# Recognizing a β-strand surface: a nanobody against a bacterial PilZ domain-containing protein

The site on this bacterial PilZ domain-containing protein posed a problem of mixed chemistry. Its strands and loops set glycines and alanines, which offer little to grip, among larger nonpolar groups and charged side chains that are costly to strip of water.

Target sequence: MPDTAPAPDQKAFVKDGDETTIICPACNTVKEISVRQFRHRLHMLKVKCKCGHSFRVQLEFRRHYRKAADLAGTFDLLYPAAGGAVAKIINISLSGVCFEVKGLHDLKIGQKGLLVFKLDNRKETVLSKRVLIRSVNGNRIGSEFVEDRAFDKDLGFYLRV

Starting nanobody (VHH) sequence: EVQLVESGGGVVQPGRSLRLSCAASGFEFIFFRMHWVRQAPGKGLEWIGNILHDQEKHYNPSLKSLVTISRDDSTNTLYLQMNSLRAEDTAIYYCARIFMIGGRGRDSDYWGKGTLVTVSS

The predicted pose of the binder on its target:
Amino acid sequence: MPDTAPAPDQKAFVKDGDETTIICPACNTVKEISVRQFRHRLHMLKVKCKCGHSFRVQLEFRRHYRKAADLAGTFDLLYPAAGGAVAKIINISLSGVCFEVKGLHDLKIGQKGLLVFKLDNRKETVLSKRVLIRSVNGNRIGSEFVEDRAFDKDLGFYLRV
Amino acid sequence: EVQLVESGGGVVQPGRSLRLSCAASGFEFIFFRMHWVRQAPGKGLEWIGNILHDQEKHYNPSLKSLVTISRDDSTNTLYLQMNSLRAEDTAIYYCARIFMIGGRGRDSDYWGKGTLVTVSS
């Protein structure tokens, strides 16, 4: 047995309902599998494709997967006469966004705002999300989406990849 | 270069309606909250309202029943609909992209040249 396990060949992000999509690196076959039995035990799977190729998959069971990003946008505080500030989206999940503002700012935990940004998908979808500031670390702002009655299917699809 | 150009002003009778337009260029319009502001002769600036993407709108409470702000992000155009105009609505009307308060000096405020609306009785 090797002294050190090798790094995974791919990462697979687990959807609600404990399913994930894997792609064989040898034959490009796409397979959706259930991983419920591994949720609290094993986060590295060895998978054997029908083509005979074996590879390792790192499972990501985070409740709210965060996708690294470099997306352009703006942030506005929610009150009359407020202007916007240029923002860069650093990472994004179904529950929130970490963004960076340029220069000096006076943003504080507990403030609410509107974040408008463009996804880097093929359609260049523009999203507008209400957020609550949860952390301020220099120019990096951690925020949580304010409860929204409408499911954002564009964001859900963007994050599945 | 950021440019904001208002149009649609002119002389109008009391009780009539008027729609102003603001053509925006030189920046990605869809990302920015846009404002309407007016200045009556001999008076200070009076904020009318603003609008952001998804048509999130805020109005000066004293004008809320008289105005509607809209935008068309496909043509980079901001609109102000004014109804039941009165002589006191005579003013130069400006569109603006106003920097966030407590800001960082990164983006500056940008204003158009304004369009004059005269309500004559």

Structures and the consequences of each mutation were computed, not measured. Numbering runs sequentially along each chain and follows no antibody scheme. Each round mutated the binder and compared it with the template, the best design up to that point.

## Round 1: p.Arg33Tyr and p.Ile98Arg

Binder Arg33, in CDR1, formed a salt bridge with target Asp76, while Ile98, in CDR3, grazed target Gly83 and Gly84. The mutations were predicted to diminish binding. No reliable pose emerged, possibly because neutral tyrosine could not replace the charge pair.

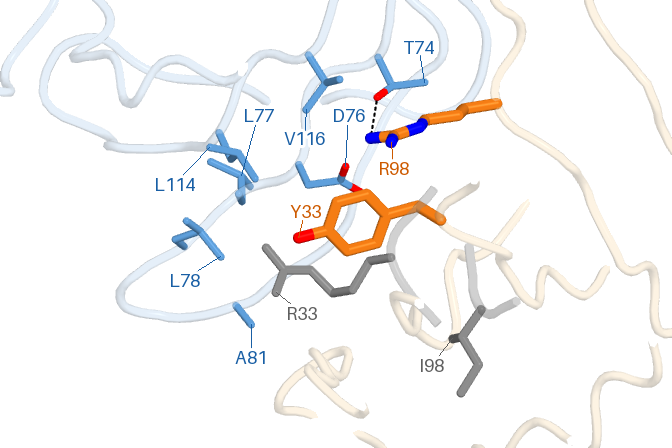
p.Arg33Tyr and p.Ile98Arg near target Asp76, Ala81 and Leu114, with old side chains gray, new ones orange and target residues blue. Each close-up shows one of several predicted models, with close polar atoms joined by dashes; a bond that most other predictions lack is treated as absent in the text.

## Round 2: p.Glu28Arg and p.Ile98Leu

In CDR1, Glu28 paired with target Lys118; binder Ile98 again lay at the edge of contact. This variant was expected to reduce affinity and could not be placed with confidence. Reversing the charge opposite a lysine plausibly turned attraction into repulsion.

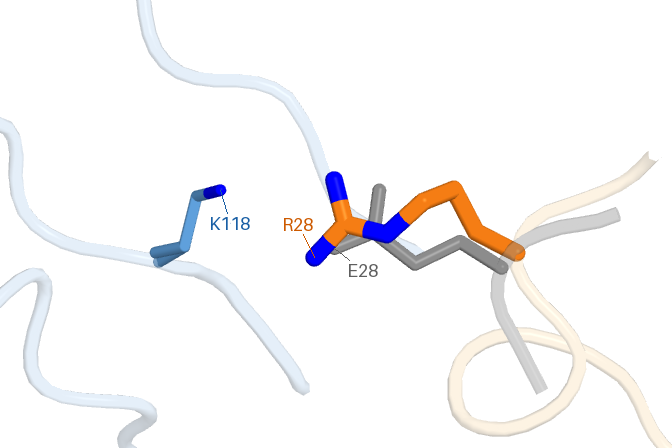
p.Glu28Arg beside target Lys118.

## Round 3: p.Phe31Leu and p.Ile101Leu

Phe31 of CDR1 rested against target Ala72, Gly73, Phe117 and Lys118, with a backbone hydrogen bond to target Thr74. Ile101 of CDR3 had no stable partner. Together, the mutations were predicted to boost binding greatly, and both entered the template.

In a shifted pose, binder Leu31 kept the hydrogen bond and met target Ala72, Val116 and Phe117, while binder Leu101 stayed unengaged. In CDR2, His53 gained target Ser128 and Leu52 lost target Val116. Leucine may have fitted the nonpolar patch better than a rigid ring, although its contribution was not isolated.

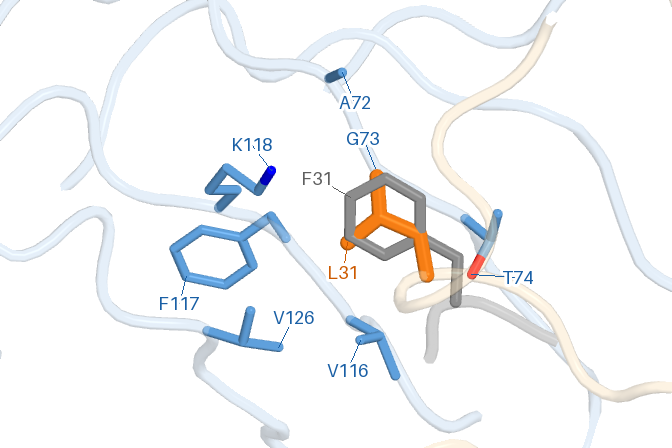
p.Phe31Leu among target Ala72, Thr74, Val116 and Phe117.

## Round 4: p.Ile30Lys and p.Phe32His

Within CDR1, Ile30 leaned on target Val126, and Phe32 on target Thr74 and Val86. Replacing both was expected to reduce affinity sharply. The pose became uncertain, perhaps because more polar groups made poor partners for the valines.

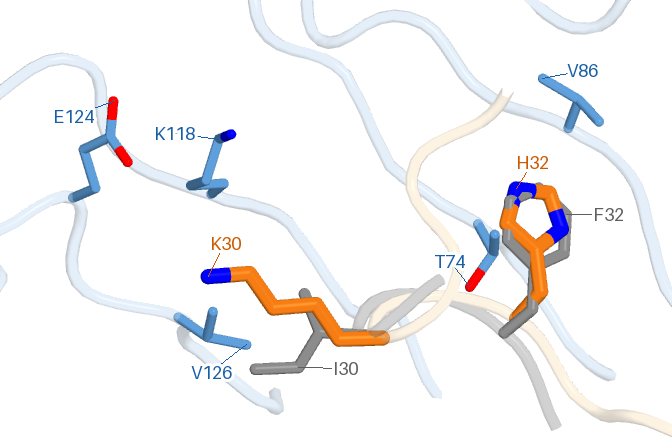
p.Ile30Lys and p.Phe32His with target Thr74, Val86 and Val126.

## Round 5: p.His53Tyr and p.Phe99Glu

Binder His53 contacted target Val116 and Ser128, and Phe99 of CDR3 spanned target Asp76, Gly84, Ala85 and Val86. The pair was predicted to diminish binding severely.

The binder moved: its Tyr53 met target Val126, its Glu99 retained only target Gly84 and Ala85, and its Leu101 reached target Leu77, Ala85 and Leu107. These gains apparently could not offset losing the ring and placing a carboxylate near target Asp76.

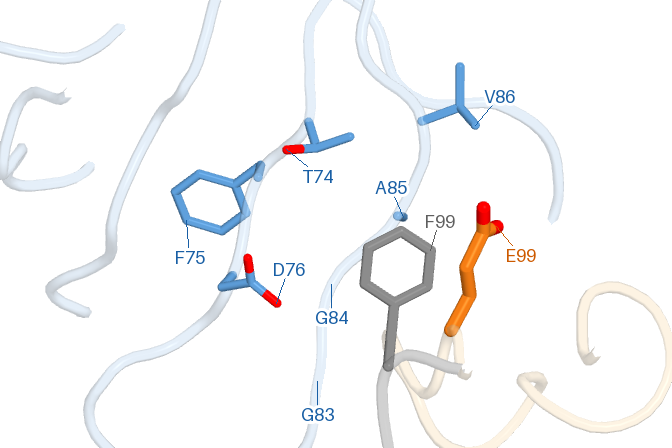
p.Phe99Glu with target Asp76, Gly84, Ala85 and Val86.

## Round 6: p.Phe32Leu and p.Phe99Val

The binder's Phe32 and Phe99 both lay against target Val86 and nearby residues. Aliphatic replacements were expected to reduce affinity greatly, and no dependable pose remained. Hydrophobicity alone seemed insufficient where broad rings had covered the strands.

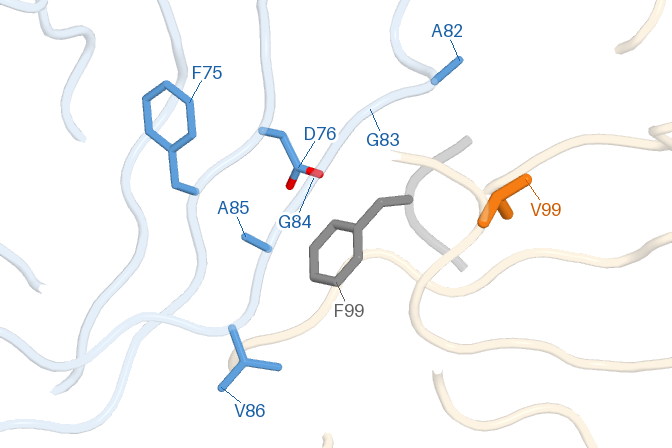
p.Phe99Val with target Asp76 and Gly84 through Val86.

## Round 7: p.Ile30Leu and p.Ser108His

Binder Ile30 touched target Val126, while Ser108 of CDR3 brushed target Val86 and Lys102. These mutations were predicted to diminish binding strongly, leaving the complex poorly defined. Either the lost β-branch or the bulk of histidine could have been responsible.

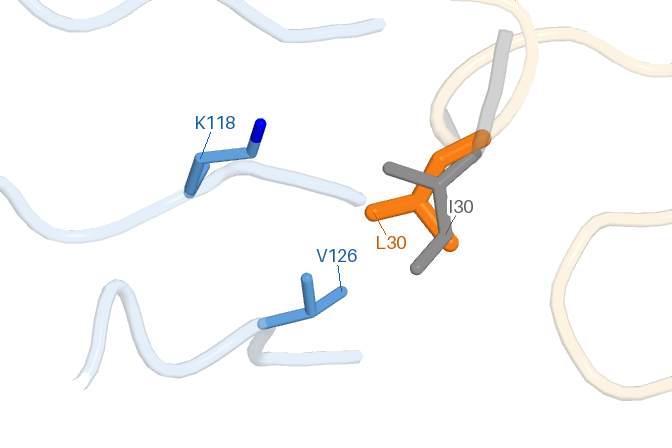
p.Ile30Leu near target Lys118 and Val126.

## Round 8: p.Leu31Tyr and p.Met100Tyr

Binder Leu31 occupied the patch of target Ala72, Val116 and Phe117; Met100 of CDR3 covered target Ala82 and Gly83. A large reduction in affinity was expected. No convincing pose was found, suggesting that at least one position accommodated a bulky ring poorly.

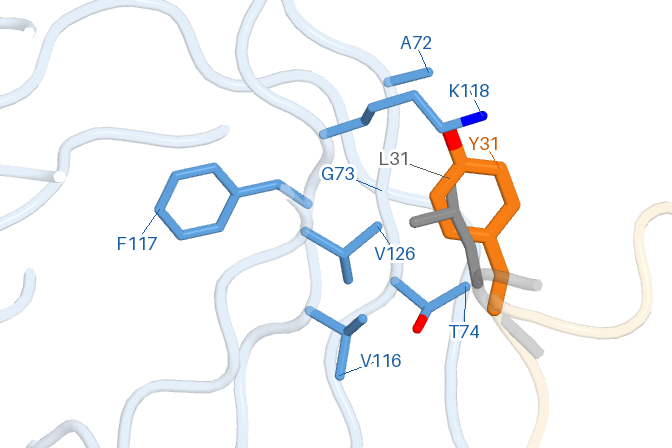
p.Leu31Tyr among target Ala72, Val116 and Phe117.

## Round 9: p.Arg97Asp and p.Phe99Asn

In CDR3, Arg97 skimmed target Val86, and Phe99 covered target Asp76 and Gly84 through Val86. The combination was predicted to diminish binding.

As the pose shifted, binder Asp97 found no lasting partner and binder Asn99 only grazed target Gly83 through Ala85. The binder's Leu52 regained target Val116, but its Arg33 and His53 lost packing. A small amide probably could not replace the ring's surface.

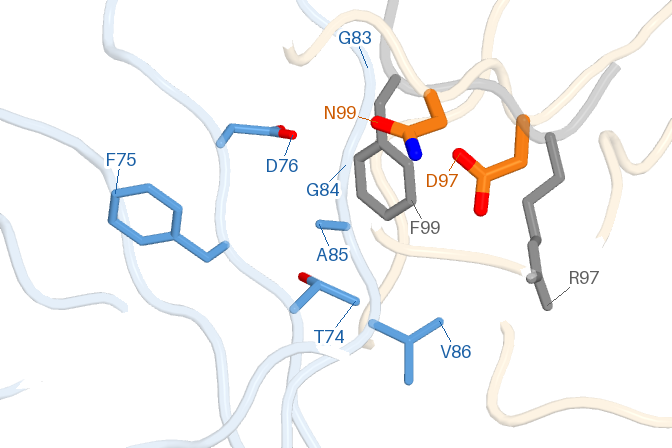
p.Phe99Asn and p.Arg97Asp with target Asp76 and Gly83 through Val86.

## Round 10: p.Glu28Gly and p.Asp107Ile

Binder Glu28 held its salt bridge to target Lys118, whereas Asp107 of CDR3 made no persistent contact. Removing both acids was expected to reduce affinity steeply. The binder's placement became unreliable, conceivably because glycine erased the bridge and loosened CDR1.

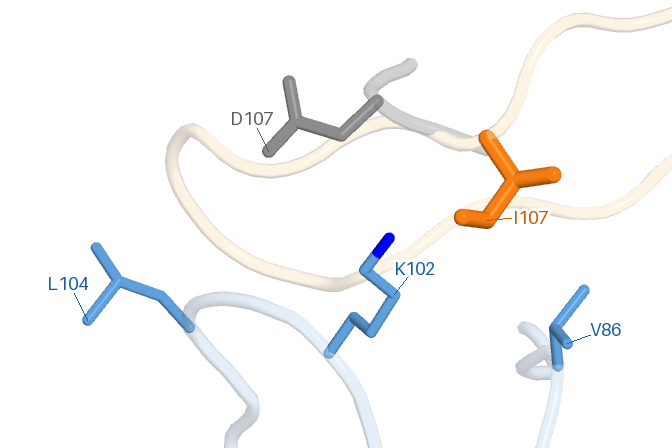
p.Asp107Ile with target Val86, Lys102 and Leu104.

## Round 11: p.Glu28Tyr and p.Phe99Ile

Binder Glu28 paired with target Lys118, and binder Phe99 reached from target Asp76 to Val86. Binding was predicted to diminish greatly on mutating them.

In the altered pose, binder Tyr28 met target Ala72 and binder Ile99 kept only target Gly84 and Ala85. Binder Met100 gained a backbone hydrogen bond with target Gly84, seemingly too little to repay the lost salt bridge and aromatic coverage.

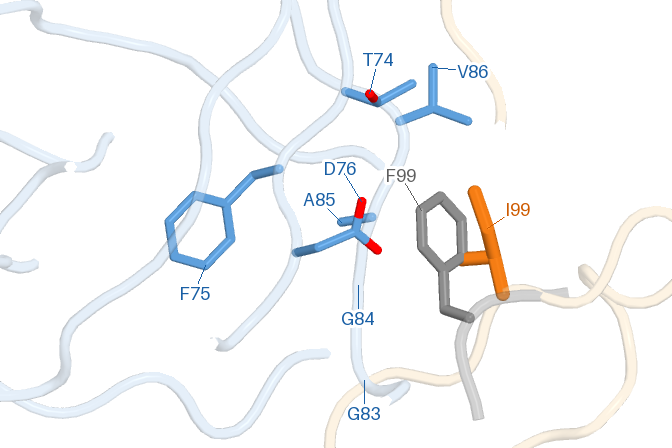
p.Phe99Ile with target Asp76, Gly84, Ala85 and Val86.

## Round 12: p.Arg104Asn and p.Ser108Ile

Arg104 of CDR3 had no stable target contact in this template, and binder Ser108 lightly touched target Val86 and Lys102. The mutations were expected to reduce affinity substantially. Neither new residue engaged the target, and binder Phe99 lost target Val86. The contacts did not explain so large an effect.

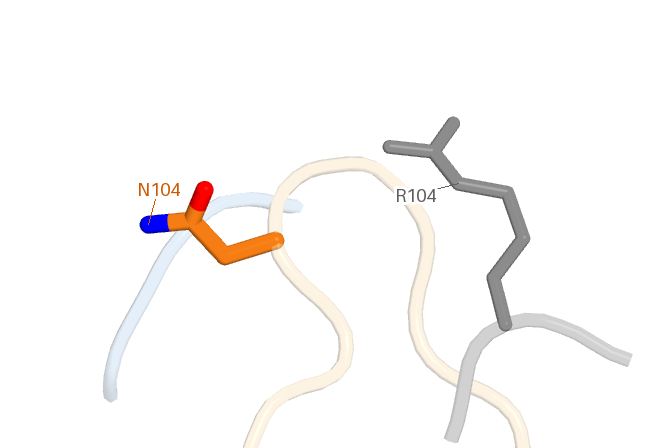
p.Arg104Asn, with the old binder laid onto the new pose and no target residue close enough to draw.

## Round 13: p.Asp54Val and p.Met100Asn

Asp54 of CDR2 lacked a steady partner, while binder Met100 rested on target Ala82 and Gly83. This pair was expected to enhance affinity, and both mutations joined the template.

Binder Val54 remained unengaged, and binder Asn100 kept target Ala82. The pose shifted so that the binder's Glu28, Leu52 and Glu56 packed against target Lys118, Val116 and Leu114, respectively, while its Arg33 and His53 lost packing. The benefit may have come from this reseating, which could be assigned to neither mutation alone.

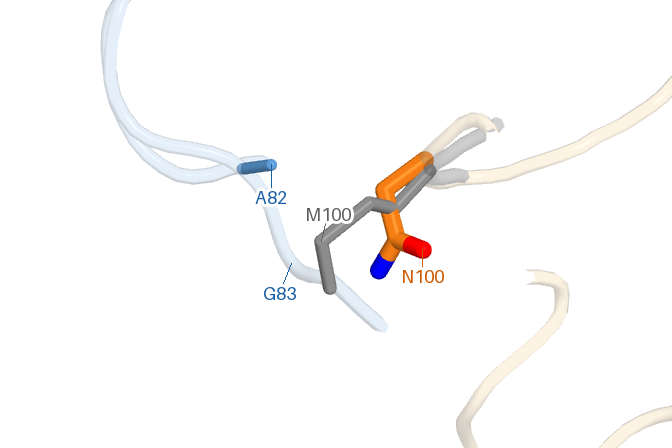
p.Met100Asn beside target Ala82 and Gly83.

## Round 14: p.Arg33Gln and p.Asn100Phe

Binder Arg33 still formed its salt bridge with target Asp76, and binder Asn100 touched target Ala82. Their replacement was predicted to diminish binding sharply.

Binder Gln33 packed against and hydrogen-bonded to target Asp76, binder Phe100 covered target Ala82 and Gly83, and binder Leu52 lost target Val116. A neutral hydrogen bond may have been a poor substitute for the charge pair, or the added ring may have disturbed the fit.

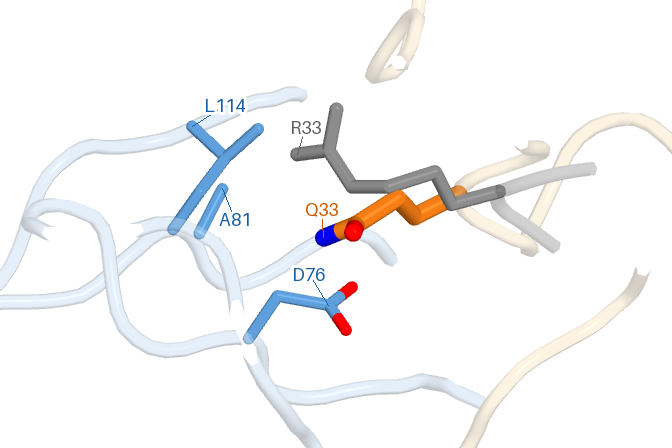
p.Arg33Gln with target Asp76, Ala81 and Leu114.

## Round 15: p.Leu31Met and p.Phe99Ile

Binder Leu31 contacted target Ala72, Val116 and Phe117; binder Phe99 now covered target Thr74, Asp76 and Gly84 through Val86. The two mutations were expected to reduce affinity greatly.

Binder Met31 traded target Ala72 for Gly73 and kept its backbone hydrogen bond, whereas binder Ile99 reached only target Gly84 and Ala85. That shrunken footprint seemed the likelier cause.

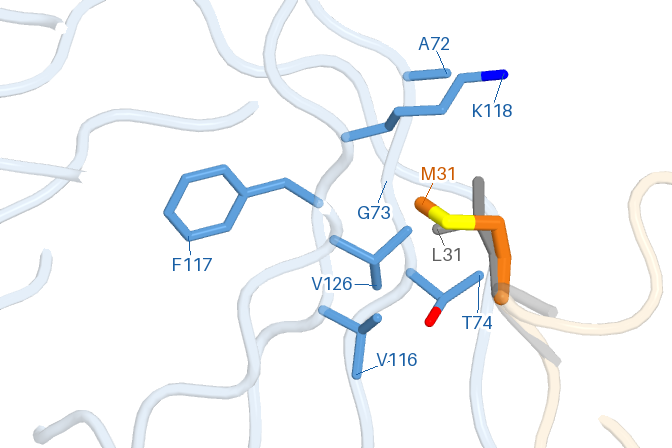
p.Leu31Met among target Ala72, Gly73, Val116 and Phe117.

## Round 16: p.Phe32Ser and p.Asp107Gln

Binder Phe32 lay across target Thr74 and Val86, while binder Asp107 had no lasting contact. The change was predicted to diminish binding. Binder Ser32 scarcely reached target Thr74, and binder Gln107 stayed unengaged. New packing elsewhere, including binder Leu31 on target Val126, presumably fell short of replacing the ring.

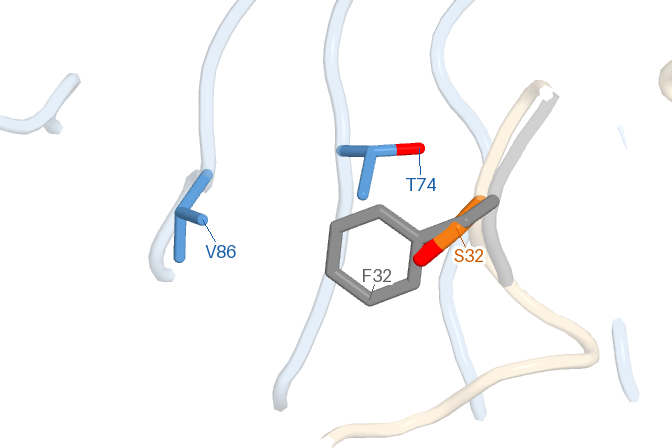
p.Phe32Ser beside target Thr74 and Val86.

## The resulting design

The best design came from round 13 and carried p.Phe31Leu, p.Asp54Val, p.Met100Asn and p.Ile101Leu. Together these were predicted to boost binding greatly over the starting nanobody, with moderate confidence in the modelled interface.

Final sequence: EVQLVESGGGVVQPGRSLRLSCAASGFEFILFRMHWVRQAPGKGLEWIGNILHVQEKHYNPSLKSLVTISRDDSTNTLYLQMNSLRAEDTAIYYCARIFNLGGRGRDSDYWGKGTLVTVSS

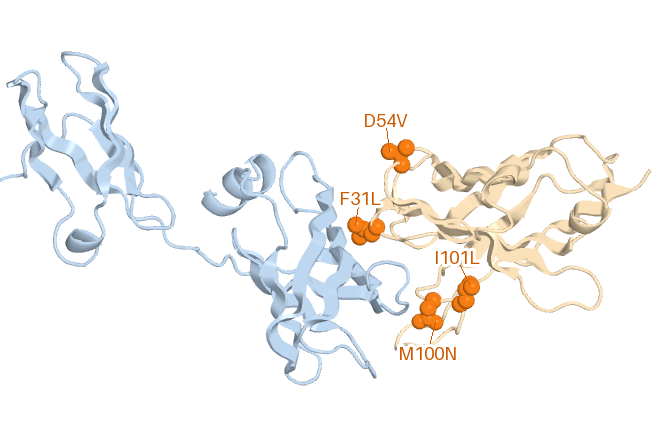
The whole final complex, with the target pale blue, the binder pale orange and side chains that differ from the start as orange spheres.

## What this target wanted from a binder

The predictions favored a nonpolar core built from CDR1 and CDR3. Binder Phe99 laid a flat ring over target Gly84 through Val86, and binder Phe32 covered target Thr74 and Val86. Branched aliphatic groups suited the adjoining patch, with binder Ile30 on target Val126 and binder Leu31 on target Ala72, Val116 and Phe117. From CDR2, Leu52 added packing on target Leu114 and Val116.

Around this core, the favored design paired binder Glu28, Arg33 and Glu56 with target Lys118, Asp76 and Arg130, respectively. Binder Leu52 and Glu56 were never varied and all mutations came in pairs, so individual preferences remained inferences. Within that limit, the predictions favored keeping the binder's charges at 28 and 33 and its rings at 32 and 99, while avoiding a charge at 30 and aromatic bulk at 31 or 100.